Changing a helical minibinder against a YlxR domain

A methionine on one of the target's strands marks the center of this site, with hydrophobic side chains of the binder gathered around it and a group of arginines nearby. The target is a YlxR domain-containing protein from Chloroflexota, and the binder is a 74-residue miniprotein of three helices. All structures and binding outcomes here come from a model, and none has been measured.

Target sequence: MAKTAPKQQPKPKHLPMRTCIACRQMKSKRELLRVVRTPDGHVQIDATGKKSGRGAYLCAKLSCWQKALKEKRLENELETTISDDDRAELEAYMATLPADEPIPARPPKGKTQPSSSTNSIASK

Starting binder: QSLIAEFNQAVDADEEVTEEFYREFMEPHQEYERRFDRLEEAGASEEELYEYNQEFIEKYIRAYFEFRARKAQQ

The two are predicted to dock like this:
Amino acid sequence: MAKTAPKQQPKPKHLPMRTCIACRQMKSKRELLRVVRTPDGHVQIDATGKKSGRGAYLCAKLSCWQKALKEKRLENELETTISDDDRAELEAYMATLPADEPIPARPPKGKTQPSSSTNSIASK
Amino acid sequence: QSLIAEFNQAVDADEEVTEEFYREFMEPHQEYERRFDRLEEAGASEEELYEYNQEFIEKYIRAYFEFRARKAQQ
Repeated sequence: MAKTAPKQQPKPKHLPMRTCIACRQMKSKRELLRVVRTPDGHVQIDATGKKSGRGAYLCAKLSCWQKALKEKRLENELETTISDDDRAELEAYMATLPADEPIPARPPKGKTQPSSSTNSIASK
Repeated sequence: QSLIAEFNQAVDADEEVTEEFYREFMEPHQEYERRFDRLEEAGASEEELYEYNQEFIEKYIRAYFEFRARKAQQ
């Protein structure tokens, strides 16, 4: 047990905390991805945190992004509609995110996993 | 610190009550964000903005746990 107390050195400057609009967890701005509505009405990812405009924050994980887009939480938080072009870019970014940690033990409630062979619609 | 950790655990434990709380407190939360933006545009220092954020967080978390306590009695 040779580890002594950690050094008491100055931490980085205090960063404000924000809430993820999907999971409602509070995290530092450093741990969240900012999405901004720019003054000209575009909705885009703000990787540096320096873009002007109204912002919303999301965890960098797939389930949070899926929830925010599906439930229109970005549109509500940013008080704007999202153009098709901007949505396509946000979805492309979402596709790069890691999946959530799996829930242990139980299978999901009847969802198909690898998804994509669906085409049988039964419309009348 | 530990208040945030307790908040995050409680949020993770009950999505339904958390969404109900957010729906009720969405307007105060948005008003806070507008005021934060105005302070930043007016040149408030990073420390002033951080302290303003901390004050809001403490009020928000307190309101959340008060809301949960009320729902538990109903």

Each design is made from the working design, meaning the best so far, and is compared with it. Changes are always in the binder and carry forward only when a new working design is declared.

1. What does I4T+N8D+E19L do? Binder Ile4 rests against target Met17 and Met26, binder Asn8 hydrogen-bonds to target Gln25 and the Met26 backbone, and binder Glu19 forms salt bridges with target Arg24 and Arg73. Result: Predicted affinity is much lower. The model finds no reliable placement for the binder. Hydrophobic packing, hydrogen bonding and charge pairing are all altered together, so no single change can be blamed.

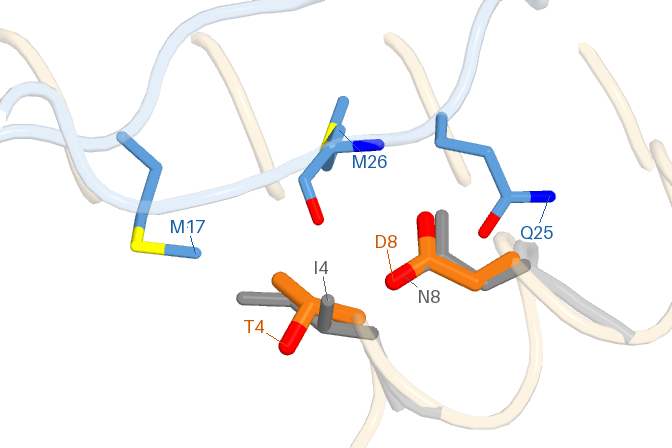
N8D and I4T laid onto the earlier pose near target Met17, Gln25 and Met26, with old side chains gray, new ones orange and target residues blue. Here and below, any dashes link polar atoms that lie close in one sampled model; the description keeps to bonds found in a majority of the models.

2. How does F7G+E19D+Y22F fare? Binder Phe7 lies against target Met26, and binder Glu19 pairs with target Arg24 and Arg73. Binder Tyr22 leans on target Arg24 and hydrogen-bonds to Glu77. Result: The set is expected to reduce affinity sharply. Gly7 loses the contact, Asp19 keeps the salt bridges, and Phe22 meets target Thr19 and Arg24 but lacks the hydroxyl that reached Glu77. Glycine may both uncover target Met26 and loosen the first helix, which new hydrogen bonds from binder His29 and Gln30 apparently cannot offset.

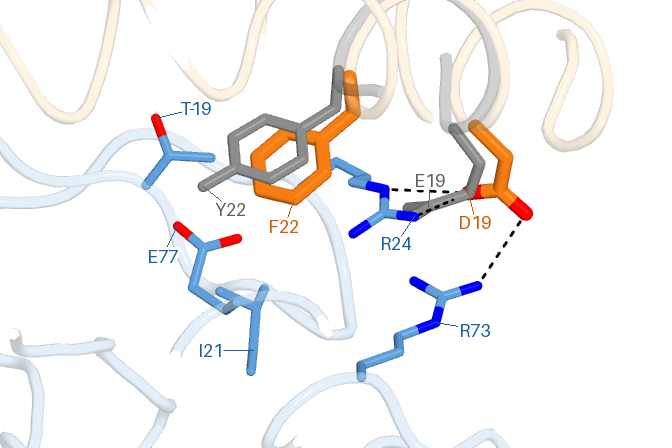
Y22F and E19D near target Thr19, Arg24, Arg73 and Glu77, with the old binder laid onto the new pose.

3. What follows from N8L+E19D? Binder Asn8 bonds to target Gln25 and the Met26 backbone, while binder Glu19 bridges to target Arg24 and Arg73. Result: By the model, this design is far less likely to bind. No dependable pose emerges. A leucine side chain cannot hydrogen-bond to a strand's backbone, a plausible cause, although it is not tested alone.

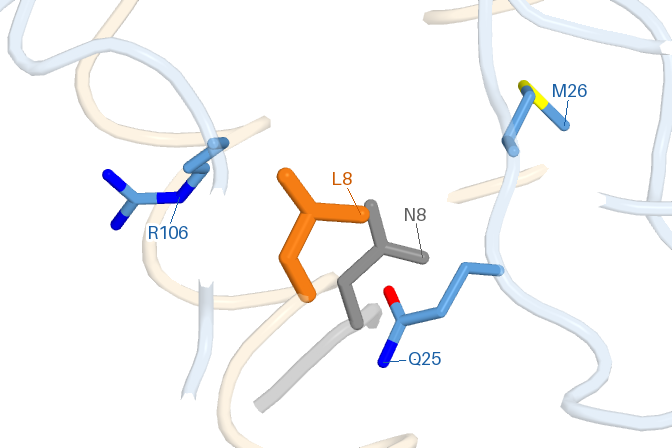
N8L beside target Gln25 and Met26.

4. What is the effect of Q30H+Q54M+E55R+K59E? Binder Gln30 only grazes target Arg54 and Glu79, and binder Gln54, Glu55 and Lys59 make no lasting contact. Result: Predicted affinity is about the same. His30 hydrogen-bonds to target Arg54 and Glu77, Met54 brushes target Met17, and the two charge reversals stay off the interface. The contacts do not explain why the added bonds bring no gain.

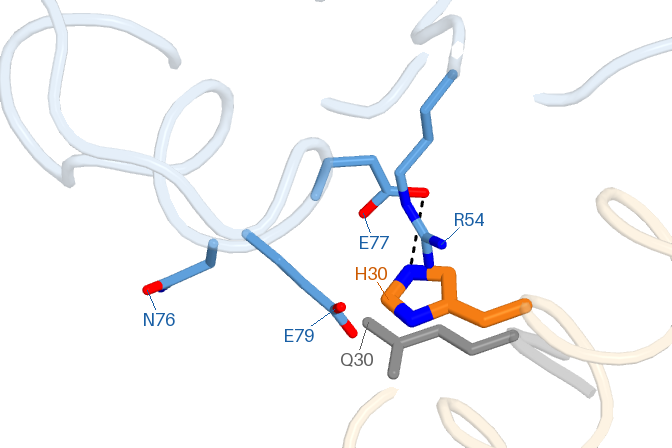
Q30H among target Arg54, Asn76, Glu77 and Glu79.

5. What happens with F7R+Y22K+Y50F+N53P? Binder Phe7 touches target Met26, binder Tyr22 touches target Arg24 and Glu77, and binder Tyr50 touches target His14. Binder Asn53 sits against target Pro16 and bonds to the Met17 backbone. Result: These changes are predicted to diminish binding greatly. The model cannot settle on a pose. New positive charges near target Arg24 and a proline within the third helix are both possible causes.

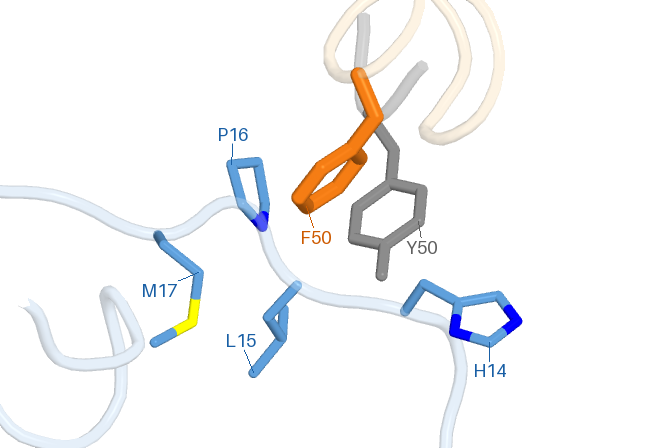
Y50F laid onto the earlier pose near target His14, Leu15, Pro16 and Met17.

6. How does N53D+A69E compare? Binder Asn53 contacts target Pro16 and the Met17 backbone, whereas binder Ala69 has no steady partner. Result: The pair is predicted to be harmless, with no gain. Asp53 preserves those contacts and adds a hydrogen bond to target His14 and a salt bridge to target Arg18. Aspartate's similar shape probably lets it stand in for asparagine, and the cost of taking a charge out of water may cancel the new bonds.

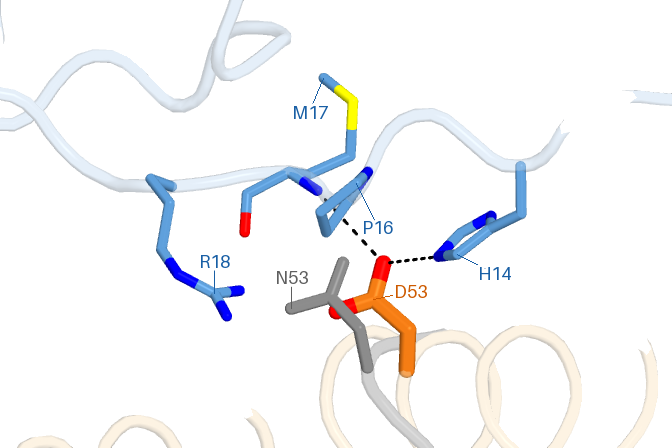
N53D with target His14, Pro16, Met17 and Arg18.

7. What comes of E15L+E19D+Q54Y? Binder Glu15 pairs with target Lys67, binder Glu19 pairs with target Arg24 and Arg73, and binder Gln54 has no regular contact. Result: Predicted affinity falls a long way. The binder shifts, Leu15 just skims target Arg24, and neither Asp19 nor Tyr54 holds a contact. Removing one acid while shortening its neighbor may leave too little to engage this basic patch.

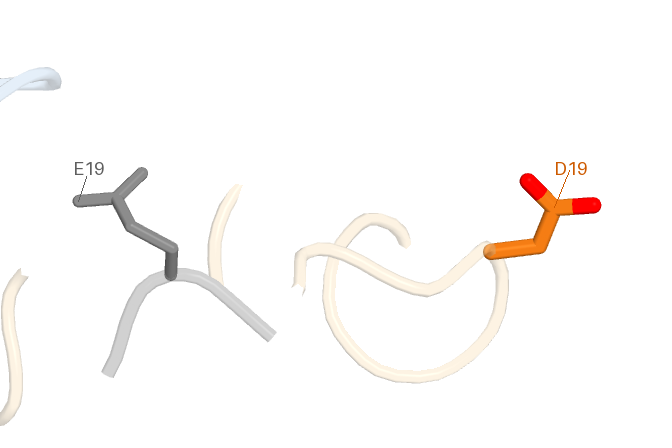
E19D, with the old binder laid onto the new pose and no target residue near enough to draw.

8. What does T18W+I57F bring? Binder Thr18 lies against target Arg24, and binder Ile57 against target Met17 and Met26. Result: The pair is predicted to be very harmful. Both aromatic side chains keep the same partners, but the binder moves, and its Asn8 now presses on target Met26. The likely trouble is excess bulk at one or both positions.

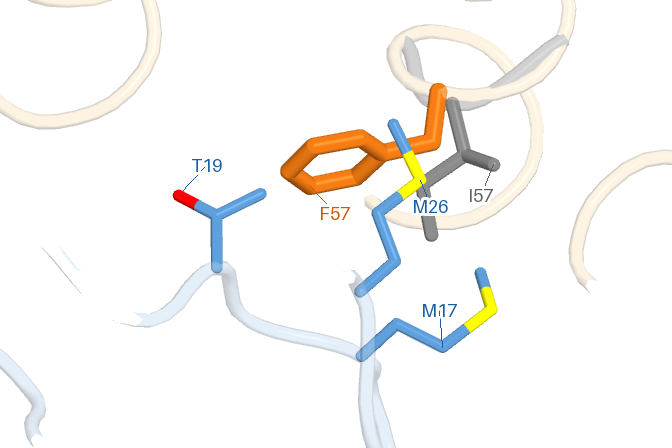
I57F near target Met17, Thr19 and Met26, with the old binder laid onto the new pose.

9. Where does E19D+Y22F+N53D lead? Binder Glu19 engages target Arg24 and Arg73, binder Tyr22 engages target Arg24 and Glu77, and binder Asn53 engages target Pro16 and Met17. Result: Expected affinity is essentially unchanged. Asp19 retains the salt bridges, Phe22 rests on target Thr19 and Arg24, and Asp53 keeps its backbone bond while adding one to target His14. Since E19D and Y22F are tolerated here, F7G becomes the main suspect in design 2.

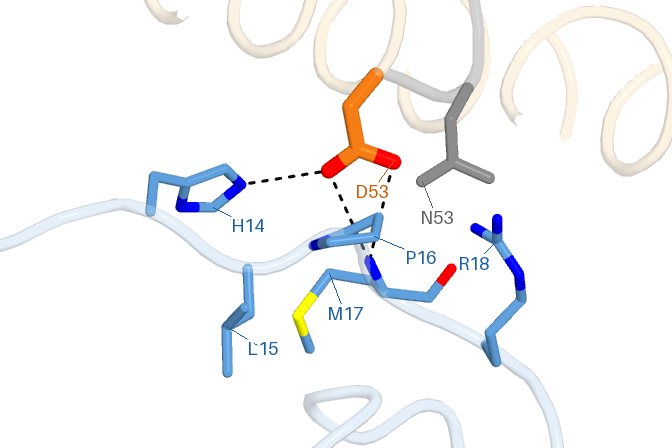
N53D beside the target stretch from His14 to Arg18.

10. What about V11S+E19N+Y22Q? Binder Val11, Glu19 and Tyr22 all contact target Arg24, with Glu19 also reaching target Arg73 and Tyr22 target Glu77. Result: The model makes binding much less likely. Asn19 and Gln22 hydrogen-bond to target Arg24, but the salt bridges are gone and Ser11 scarcely reaches the target. Small polar groups seem a poor substitute for side chains that cover the arginine's long stem and flat head.

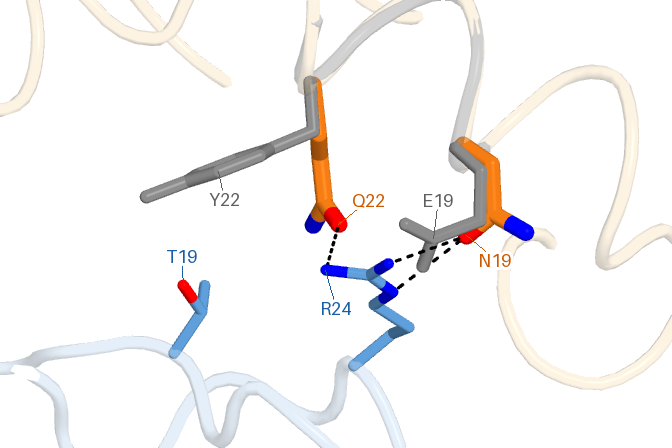
Y22Q and E19N near target Thr19 and Arg24, with the old binder laid onto the new pose.

11. How does D12A+E24L+M26K fare? Binder Asp12 lightly touches target Gln25, while the binder's Glu24 and its own Met26 have no steady contact. Result: Predicted affinity is higher, and this becomes the working design. Ala12 still grazes target Gln25, Leu24 stays clear, and Lys26 just reaches target Asn76 and Glu77. Such faint contacts explain little, though a less negative binder surface may suit target Glu77 and Glu79.

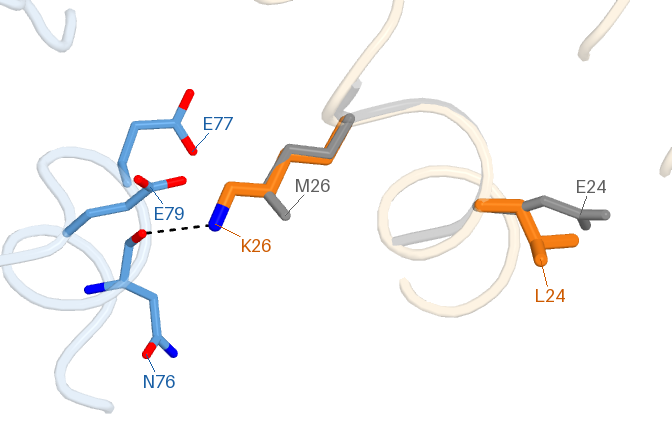
M26K and E24L with target Asn76, Glu77 and Glu79, the old binder laid onto the new pose.

12. What is the effect of N8L+E33K+I57A? Binder Asn8 bonds to target Gln25 and Met26, binder Glu33 now forms a salt bridge with target Arg18, and binder Ile57 covers target Met17 and Met26. Result: The combination is expected to reduce affinity severely. No trustworthy pose remains. Each change could contribute, as leucine gives up side-chain hydrogen bonding, lysine faces a like charge, and alanine leaves a gap beside the methionines.

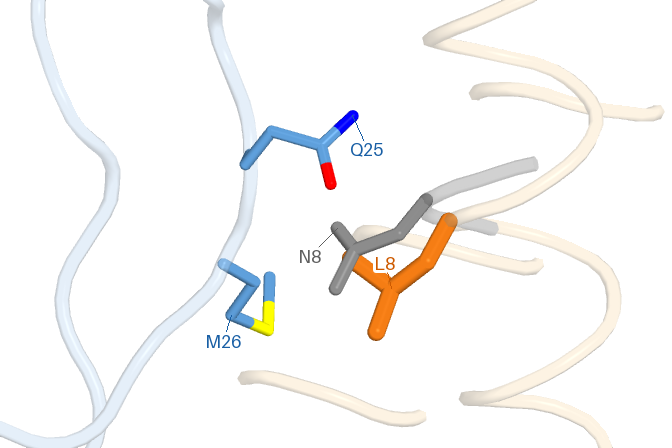
N8L laid onto the earlier pose beside target Gln25 and Met26.

13. What happens with E19D+Y22H+Q30H+I57V? Binder Glu19 pairs with target Arg24 and Arg73. Binder Tyr22 lies on target Arg24 and, like binder Gln30, bonds to target Glu77. Binder Ile57 touches target Met17 and Met26. Result: The set is predicted to boost binding and gives the new working design. Asp19 and Val57 keep their partners, His22 hydrogen-bonds to target Arg24 and Glu77, and His30 keeps the Glu77 bond while settling against target Arg54. Binder Lys26 also gains a salt bridge to target Glu79. Shorter side chains may let the second helix fit more closely, but the credit belongs to the group.

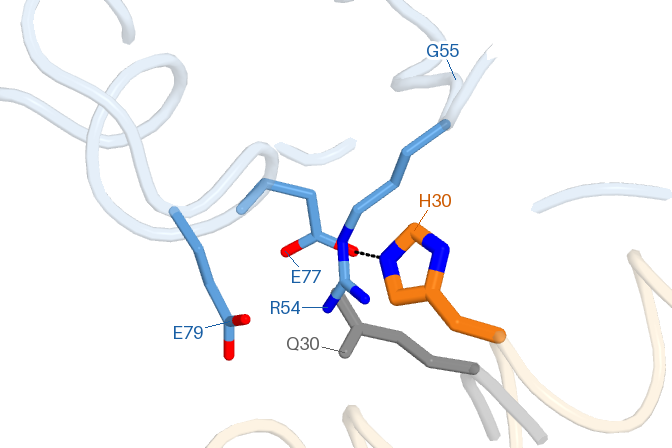
Q30H with target Arg54, Gly55, Glu77 and Glu79.

14. What does H29R+Y32H do? Binder His29 brushes target Arg18 and Thr19, and binder Tyr32 brushes target Arg18. Result: The pair is expected to enhance affinity, and both changes enter the working design. Arg29 forms a salt bridge with target Glu77, while His32 remains marginal. Binder His22 trades its bond to target Glu77 for one to Thr19 and contact with Ile21, and binder Glu33 loses its bridge to target Arg18. The new charge pair is a likely reason, though neither change is tested separately.

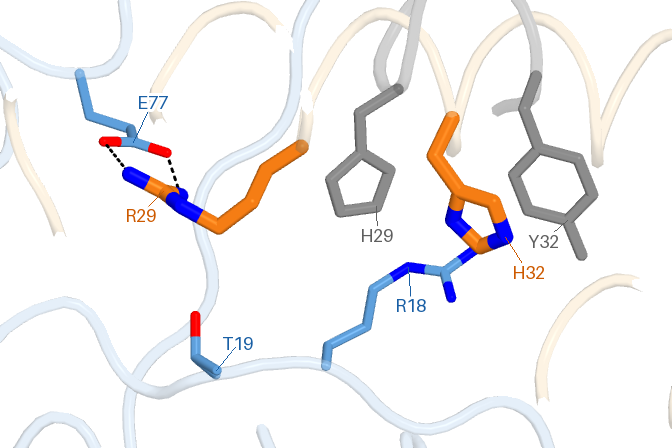
H29R and Y32H near target Arg18, Thr19 and Glu77.

15. What follows from A13Q+K26W? Binder Ala13 has no stable contact. Binder Lys26 bonds to the backbone of target Asn76, lies along Glu77 and pairs with Glu79, though close to the like charge of target Arg54. Result: Predicted affinity is far lower. Gln13 stays off the interface, while Trp26 moves onto target Thr19, Ile21 and Arg24. The pose shifts, and binder Ile4, Glu15 and Thr18 lose contacts. The large ring probably favors a different patch at the expense of the overall fit.

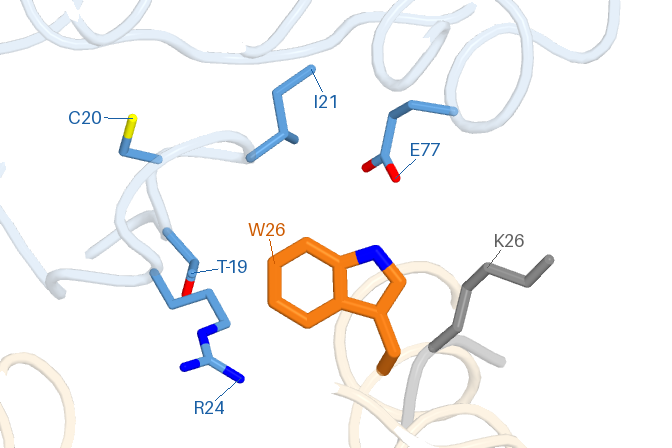
K26W near target Thr19, Ile21, Arg24 and Glu77, with the old binder laid onto the new pose.

16. How does V11I+A13I+R29L+E46L compare? Binder Val11 touches target Arg24, binder Ala13 has no steady partner, binder Arg29 pairs with target Glu77, and binder Glu46 skims target His14. Result: This design is much less likely to bind, by the model. Ile11 keeps its contact, Ile13 makes none, and Leu29 and Leu46 hardly reach the target. Binder His22 returns from target Thr19 and Ile21 to Glu77. Losing the Arg29 salt bridge may matter, as may the added exposed hydrophobic surface.

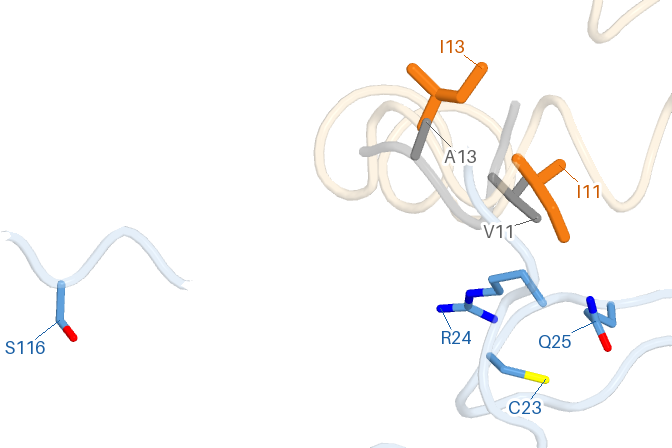
V11I and A13I near target Cys23, Arg24 and Gln25.

17. What comes of D19Y+F36N? Binder Asp19 bridges to target Arg24 and Arg73, and binder Phe36 rests on target Pro16. Result: Predicted affinity holds roughly level, and the working design stays. Tyr19 lies against target Arg24, Asn36 only grazes target Pro16 and Arg18, and binder Asn53 loses its backbone bond. A ring against the arginine may make up for the lost salt bridges, which suggests that position 19 need not be acidic.

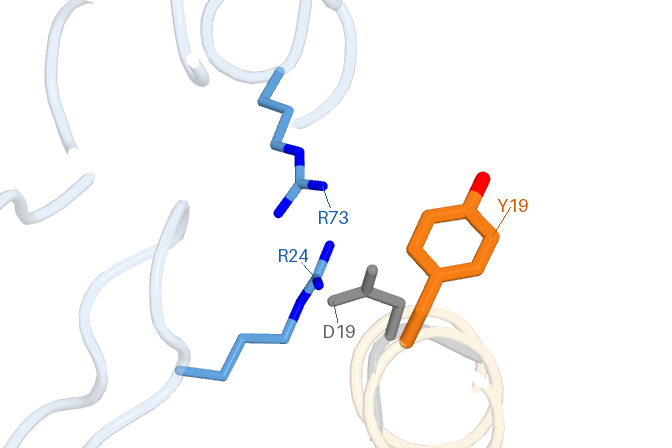
D19Y with target Arg24 and Arg73.

18. Where does N8L+R29H+E46I lead? Binder Asn8 bonds to target Gln25 and Met26, binder Arg29 pairs with target Glu77, and binder Glu46 just reaches target His14. Result: The changes are predicted to be highly harmful. The model cannot place the binder with confidence. Earlier working designs held a pose with His29, so suspicion falls mainly on Leu8.

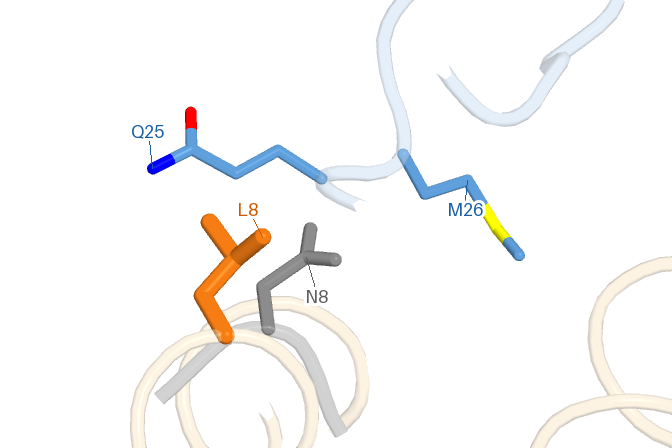
N8L next to target Gln25 and Met26.

19. What does E27T+R29P+F36L bring? Binder Glu27 pairs with target Arg54 while lying near the like charge of Glu79. Binder Arg29 pairs with target Glu77, and binder Phe36 touches target Pro16. Result: The set is predicted to diminish binding strongly. Thr27 loses contact, Pro29 merely brushes target Thr19, and Leu36 moves to target Arg18. In the shifted pose, target Thr19 bonds to binder Glu33 instead of His22. Proline probably distorts the second helix, compounding the lost salt bridges.

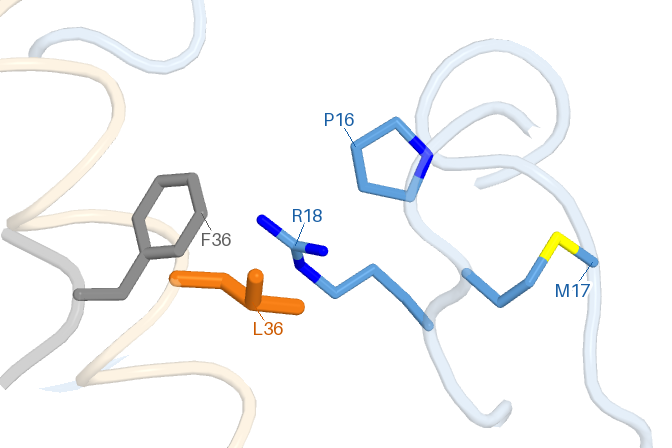
F36L near target Pro16, Met17 and Arg18.

The best overall is design 14, which carries D12A+E19D+Y22H+E24L+M26K+H29R+Q30H+Y32H+I57V. Its predicted affinity is much higher than that of the starting binder, and its interface is modelled with confidence.

Final binder: QSLIAEFNQAVAADEEVTDEFHRLFKEPRHEHERRFDRLEEAGASEEELYEYNQEFVEKYIRAYFEFRARKAQQ

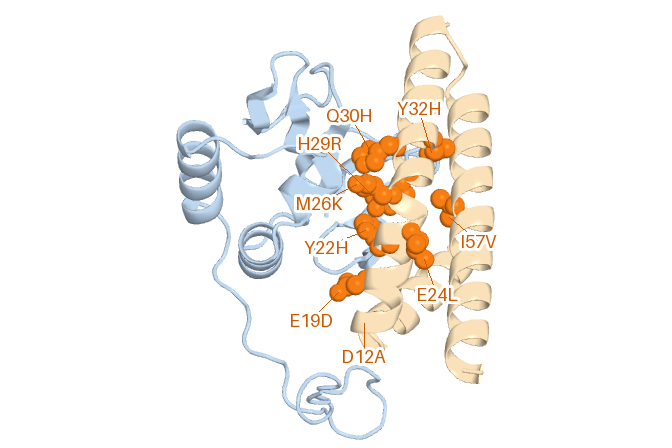
The final complex, with the target pale blue, the binder pale orange and side chains that differ from the start as orange spheres.

What does this target want from a binder? The predictions favor a hydrophobic cover for target Met26, supplied by binder Ile4, Phe7, Val57, Tyr60 and Ile61, with positions 4 and 57 also meeting target Met17. Isoleucine or valine fits at 57. Beside this cover they favor binder Asn8, which bonds to the target backbone. Every design replacing it lacks a reliable pose, although it is never changed alone. Binder position 53 makes a similar backbone bond and accepts asparagine or aspartate.

Around target Arg24, the predictions favor compact side chains at binder positions 11 and 18 and a ring at 22, where histidine also offers hydrogen bonds. Acids at binder 15 and 19 complement target Arg24, Lys67 and Arg73, though tyrosine is tolerated at 19 in one design. Toward target Glu77, Glu79 and Arg54, they favor binder Lys26, Glu27, Arg29 and His30, and each predicted gain includes a change facing this patch.

The predictions argue against glycine at binder position 7, bulky aromatics at 18, 26 or 57, prolines within the helices, and an all-polar set of side chains at 11, 19 and 22. Each of these warnings is inferred from changes made in combination.